The target is the archaeal UPF0201 protein IPdc08_01048.

Target sequence: MKISLKAVIYPTENSEKVSKAVKNIFPDLKLEVEKRKGYSVIKGKAKEIKALEKLYKMLRKEKILDTARNALMRTKQEDKVFFTINKQAAYVGRLNFSVESTLGAIEVEIEDGNIDVFIDWLAPETFEGKEI

Starting binder sequence: SLRERLRELKRQAREVINDYVFLDDDDDDDKKERIREKIEEIIEEMEEIEDELNERERKIIENAKQFLKELQ

All structures and binding outcomes here are computer predictions, not measurements.

## Trial 1

Q: What is the predicted effect of the binder edit N18I on binding?

A: Strongly unfavourable: predicted binding suffers greatly, and the starting design remains the parent sequence. N18, on the binder's first helix, rests against target Y56 and hydrogen-bonds to both Y56 and W121. Isoleucine's side chain cannot make those bonds, and the variant has no reliable modelled position on the target. Purely nonpolar bulk probably suits this spot poorly.

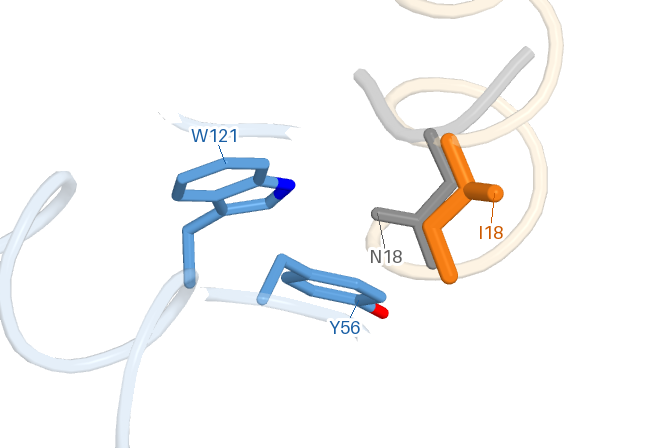
N18I beside target Y56 and W121, with the old side chain in gray, the new one in orange and target residues in blue. Throughout, dashed lines are the polar contacts of just the one model drawn; some don't hold up in repeat predictions, and the text doesn't count them.

## Trial 2

Q: What is the expected binding outcome of I61A/A64V?

A: Probably improved binding, and both edits enter the parent sequence. Both lie on the binder's third helix. Position 61 has no lasting contact with the target before or after, while position 64 only grazes target V117 as either alanine or valine. The contacts do not explain the gain, and neither edit can be credited alone.

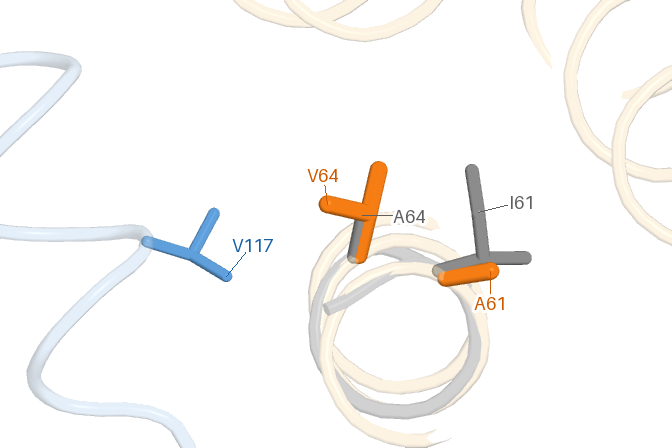
I61A/A64V, shown with target V117.

## Trial 3

Q: How does R14Q/N63I fare against the target compared with the parent sequence?

A: It is predicted to fare far worse and is dropped. Binder R14, on the first helix, lies against target W121 and hydrogen-bonds to the backbone of target I132. Binder N63, on the third helix, touches target N114. The variant cannot be placed with confidence. Glutamine may be too short to reach I132, but either edit could be responsible.

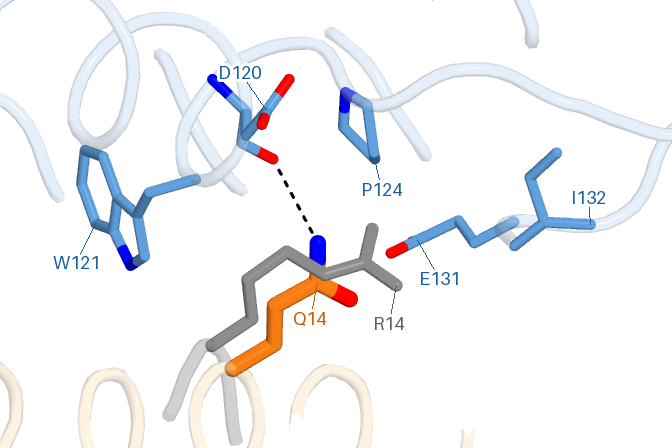
R14Q among target D120, W121, P124, E131 and I132.

## Trial 4

Q: How would you characterise the effect of N18G/I42L on binding?

A: Unfavourable: modelled binding suffers, so the parent sequence stands. Glycine at binder position 18 gives up the hydrogen bond and packing with target Y56 and only brushes target W121. Nearby, binder Y20 loses target I49, and binder V21 trades target E53 for K50. Position 42, on the second helix, makes no stable target contact either way, so the missing side chain at 18 is the likelier cause.

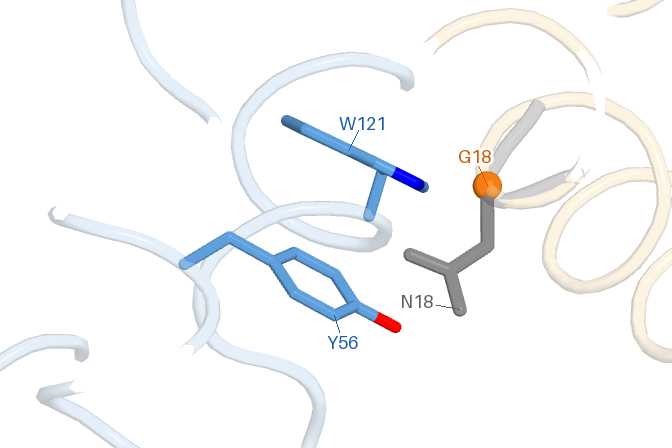
N18G beside target Y56 and W121.

## Trial 5

Q: What binding outcome is expected of V21T/F22Y?

A: Greatly diminished binding is expected, and neither edit is kept. In the first helix, binder V21 nestles among target I49, E53 and W121, while binder F22 lies across target E53, Y56 and K57. No dependable bound arrangement emerges for the variant. Each edit brings a hydroxyl into a contact made by a nonpolar side chain, which may be costly without a hydrogen-bond partner, though their effects cannot be separated.

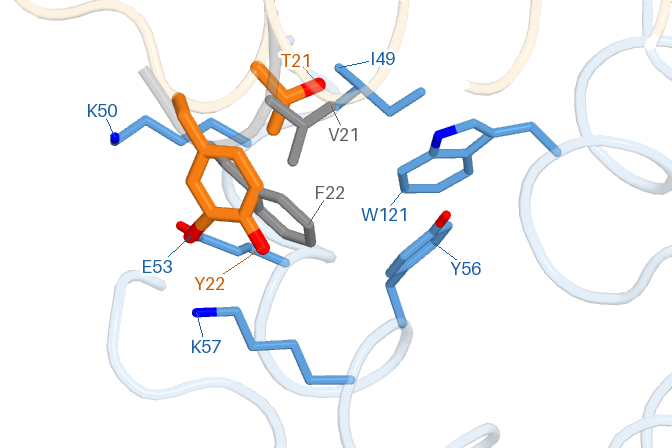
V21T/F22Y with target I49, K50, E53, Y56, K57 and W121.

## Trial 6

Q: How does I17M/V21A compare with the parent sequence?

A: It fares far worse in the prediction and is set aside. Binder I17 and V21, a helical turn apart, both press against target W121, and V21 also meets target I49 and E53. The edited binder finds no convincing placement. Alanine offers less surface than valine, and methionine is more flexible than isoleucine, so together they may loosen the fit around W121.

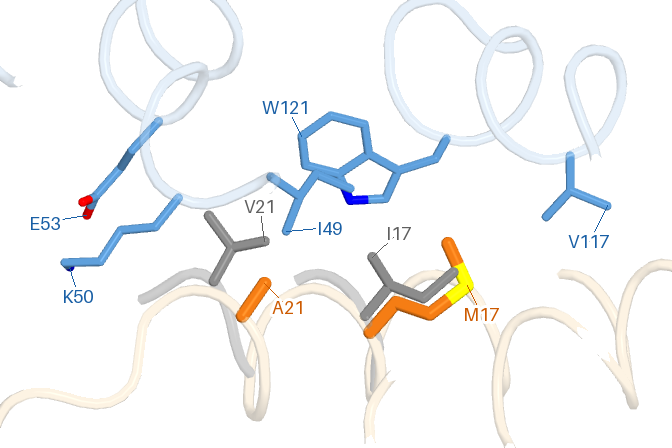
I17M/V21A with target I49, K50, E53, V117 and W121.

## Trial 7

Q: What effect does Q66S have on predicted binding?

A: Neutral: predicted binding is essentially unaltered, and the parent sequence keeps Q66. This third-helix glutamine only skims target N114, whereas serine forms a hydrogen bond to it. The new bond brings no clear benefit, perhaps because polar groups at the edge of an interface can bond to water about as well as to each other.

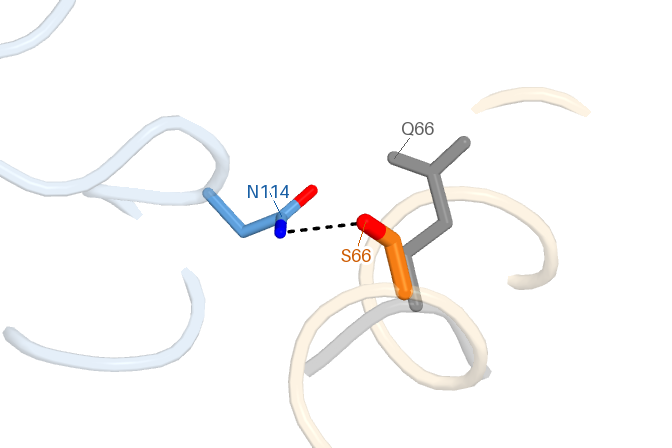
Q66S beside target N114.

## Trial 8

Q: What is the expected outcome for binding of R14N?

A: Probably much diminished binding, so R14 stays. The binder's arginine leans on target W121 and hydrogen-bonds to the backbone of target I132. Asparagine loses that bond and makes only glancing contact with target D120 and W121. As a lone edit, it suggests that a short polar side chain cannot replace arginine's reach and packing surface.

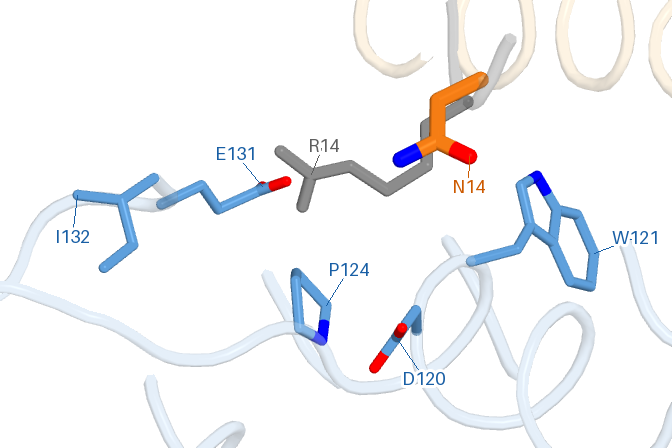
R14N among target D120, W121, P124, E131 and I132.

## Trial 9

Q: How does the N63A variant fare relative to the parent sequence?

A: It is predicted to fare better, and N63A is carried forward. Binder position 63 sits against target N114 both before and after, so the contacts offer no clear explanation. Alanine favours helices more than asparagine does and may steady the third helix while preserving that contact.

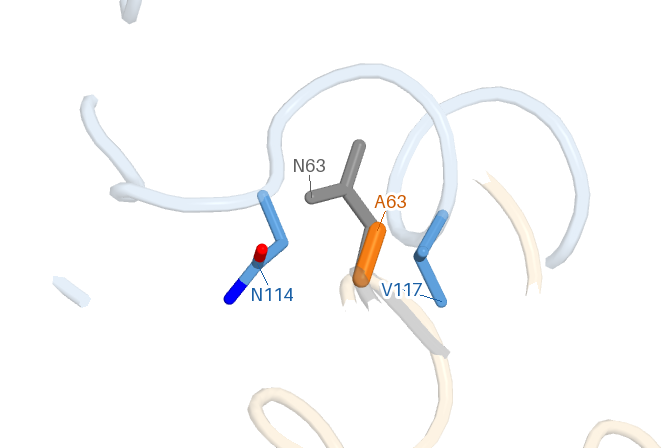
N63A with target N114 and V117.

## Trial 10

Q: How would you characterise the effect of N18T/D24R on binding?

A: Favourable: computed binding improves, and both edits join the parent sequence. Binder T18 keeps the hydrogen bonds to target Y56 and W121 and still rests on Y56. In the loop after the first helix, D24 had no persistent target contact, but R24 forms a salt bridge with target E53, although it also nears the positive target K57.

Binder R14 adds contact with target D120, and binder Y20 gains a backbone hydrogen bond with target K50. Swapping a negative charge for a positive one near E53 plausibly helps, but this trial isolates neither edit.

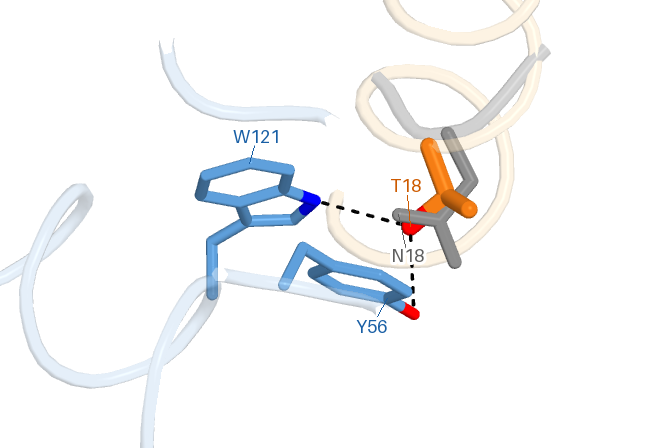
N18T beside target Y56 and W121.

## Trial 11

Q: What is V21E expected to do to binding?

A: It is expected to diminish binding sharply, and V21 is retained. Glutamate still touches target I49 and makes a backbone hydrogen bond with target K50, but loses valine's contacts with target E53 and W121. Binder F22 picks up W121, while binder Y20 loses its hold on I49 and K50. A negative charge probably fits badly between hydrophobic side chains and next to the acidic E53.

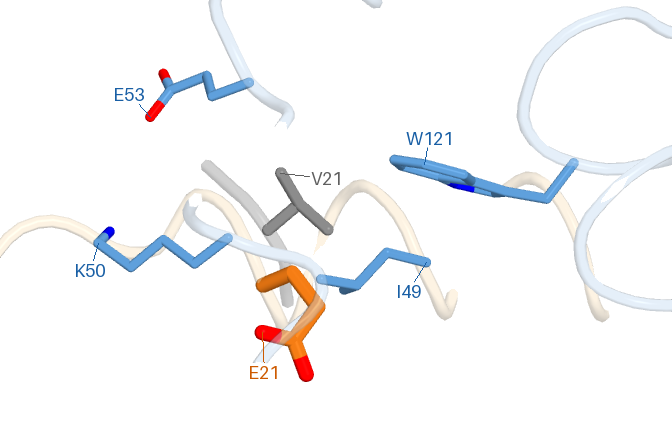
V21E among target I49, K50, E53 and W121.

## Trial 12

Q: Could you briefly describe how R14L/V64W compares with the parent sequence?

A: It fares about equally in the prediction and is not adopted. Binder L14 stays against target W121 but loses arginine's contact with target D120 and its bond to target I132. Binder W64 settles against target V117 and D120, where valine only grazed V117. The larger ring may make up for what position 14 loses, or leucine may simply be adequate there.

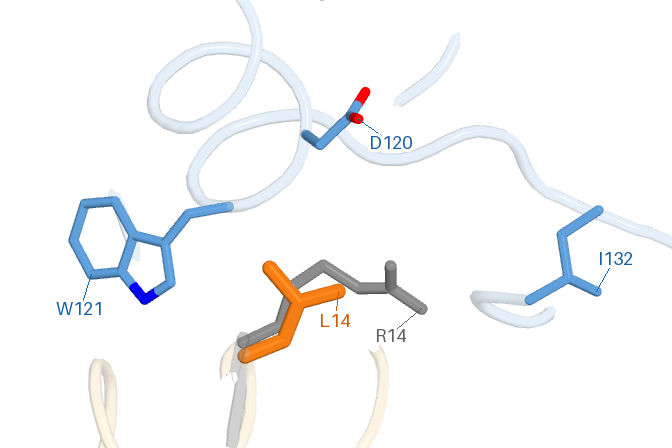
R14L with target D120, W121 and I132.

## Trial 13

Q: What is the effect of R14I/T18N on modelled binding?

A: Strongly unfavourable: modelled binding falls steeply, and the parent sequence is unchanged. Binder I14 keeps target W121 but loses D120 and I132, and a new salt bridge from binder K10 to target D120 does not rescue the design. Binder N18 makes the same contacts with target Y56 and W121 as threonine did. The lost contacts point toward position 14, though the return to asparagine may contribute.

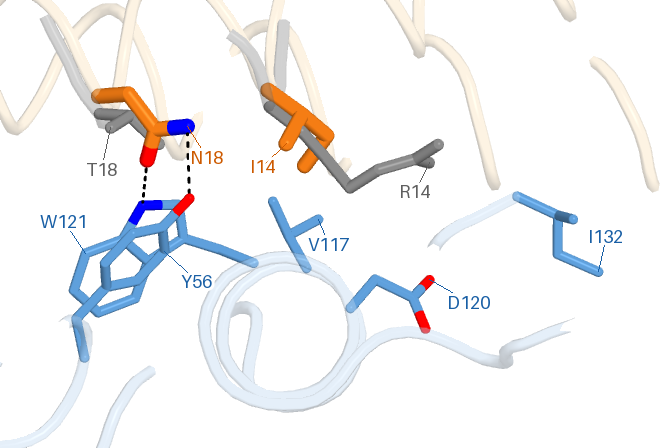
R14I/T18N with target Y56, V117, D120, W121 and I132.

## Trial 14

Q: What is the expected binding outcome of T18G?

A: Probably diminished binding, so T18 remains. Without a side chain, binder position 18 loses its hydrogen bonds to target Y56 and W121 and its packing against Y56, leaving only a faint touch on W121. Glycine can also destabilise a helix. The setback is milder than with isoleucine in trial 1, which hints that a gap is tolerated better than nonpolar bulk, although the parent sequences differ.

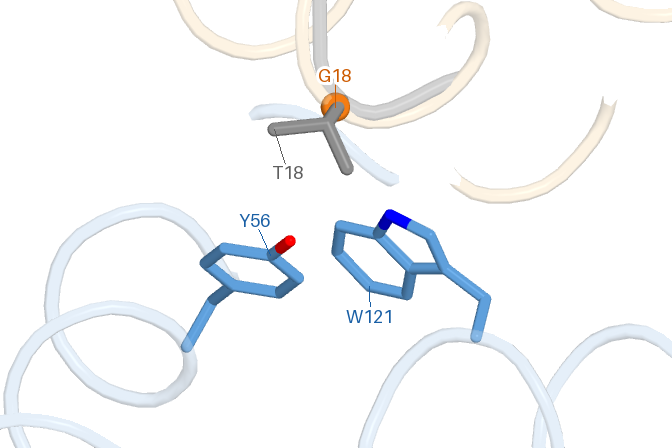
T18G beside target Y56 and W121.

## Trial 15

Q: How does I17G/R24K fare against the target compared with the parent sequence?

A: It is predicted to fare far worse and is discarded. In the parent sequence, binder I17 contacts target W121 and binder R24 pairs with target E53, but the variant's position is too uncertain to assign contacts. Lysine preserves the positive charge, whereas glycine removes a whole hydrophobic side chain from a helix. Chemistry therefore makes I17G the stronger suspect, though this pair alone cannot prove it.

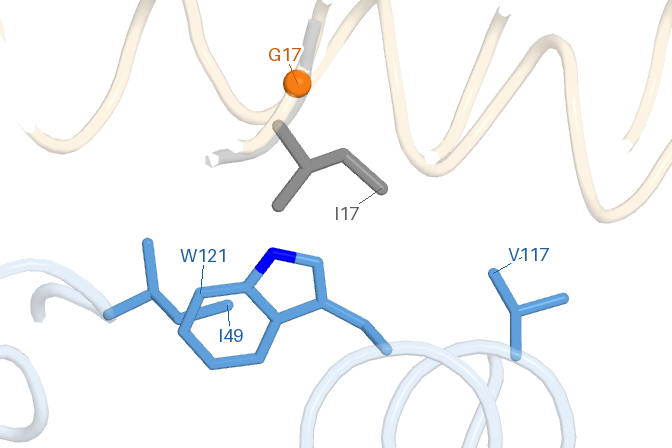
I17G with target I49, V117 and W121.

## Trial 16

Q: How would you characterise the effect of F22W/F67I on binding?

A: Strongly unfavourable: predicted binding suffers heavily, and both phenylalanines stay. Binder F22 covers target E53, Y56 and K57, while binder F67, on the third helix, sits among target M1, I49, D112, N114, V117 and F118. The variant yields no trustworthy complex. Tryptophan may be too large for the first site, or isoleucine too small and differently shaped for the second, or both.

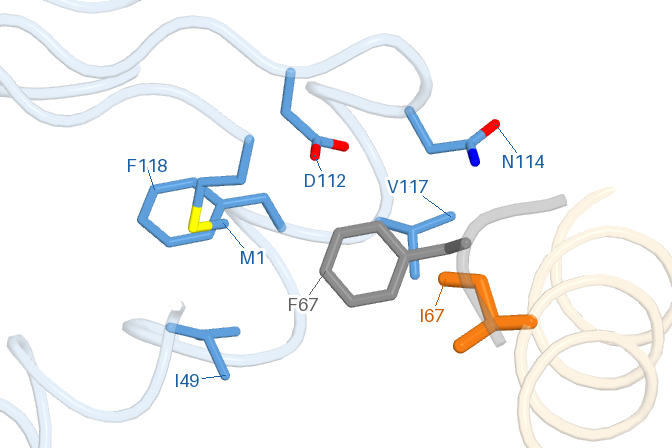
F67I among target M1, I49, D112, N114, V117 and F118.

## Trial 17

Q: What binding outcome would you expect from I17E/L23I?

A: The prediction is much diminished binding, and neither edit is carried forward. Binder I17 rests on target W121, and binder L23, in the loop, has a backbone hydrogen bond with target K50. After the edits, no reliable binding geometry is found. Glutamate would put a charge into a hydrophobic contact, a plausible cause, but isoleucine's branching near the backbone could also disturb the loop.

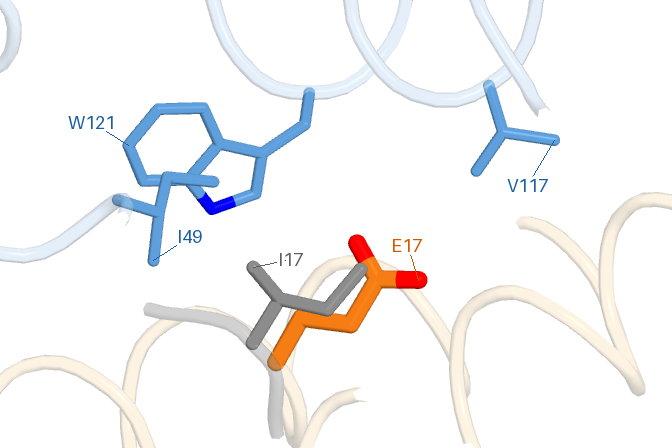
I17E with target I49, V117 and W121.

## Trial 18

Q: How does R24K/E44R compare with the parent sequence?

A: It is predicted to fare about equally, so the parent sequence is kept. Binder K24 maintains the salt bridge with target E53 and no longer sits close to target K57. Position 44, on the binder's second helix, has no sustained target contact as either residue. Either positive side chain seems to serve at 24, which strengthens the case against I17G in trial 15.

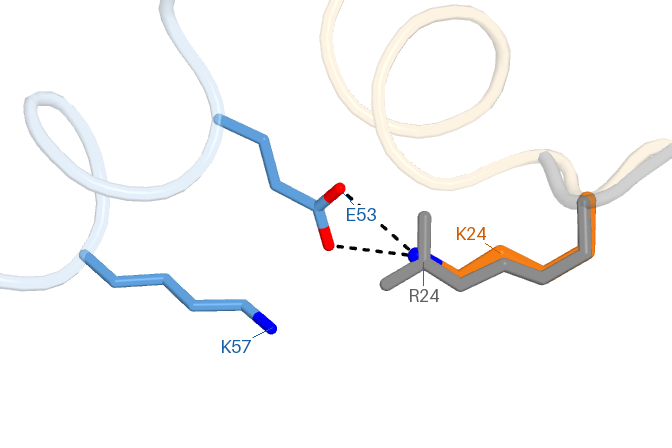
R24K beside target E53 and K57.

## The final design

The best design comes from trial 10 and carries N18T/D24R/I61A/N63A/A64V. It is predicted to bind far better than the starting design, and its interface is modelled with confidence.

Final binder sequence: SLRERLRELKRQAREVITDYVFLRDDDDDDKKERIREKIEEIIEEMEEIEDELNERERKIAEAVKQFLKELQ

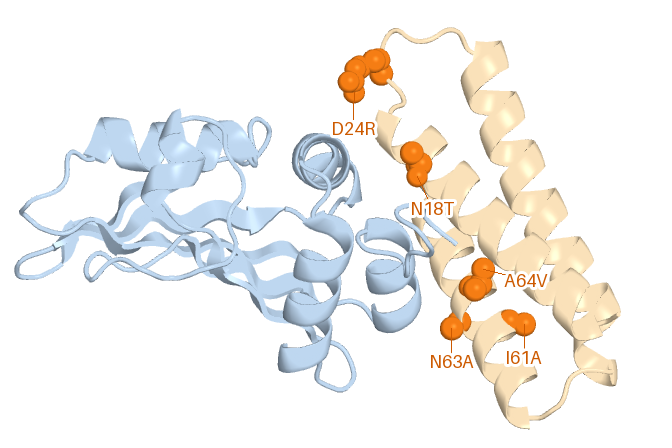
The whole final complex, with the target in pale blue, the binder in pale orange and side chains that differ from the start as orange spheres.

## What this target wants from a binder

The predictions favour a first helix that lays hydrophobic side chains across target I49, Y56 and W121. Binder I17, Y20, V21 and F22 provide that surface, and F67 extends it from the third helix to the patch around target V117 and F118. The evidence is most direct for V21, since I17, F22 and F67 change only in paired edits and Y20 is never edited.

Around this core, they favour a small hydrogen-bonding residue at binder position 18, threonine or asparagine, facing target Y56 and W121. Arginine suits position 14, where it reaches target D120, W121 and I132, and leucine holds level when accompanied by W64. Arginine or lysine at 24 can pair with target E53. On the third helix, alanine is favoured over asparagine at 63, and A61 with V64 is favoured as a pair.

The predictions argue against a negative charge at binder position 21, glycine or isoleucine at 18, and asparagine at 14. Paired edits also caution against shrinking or charging I17 and replacing the phenylalanines at 22 and 67. Overall, they favour preserving the hydrophobic core and its neighbouring hydrogen bonds above adding a polar contact at the edge.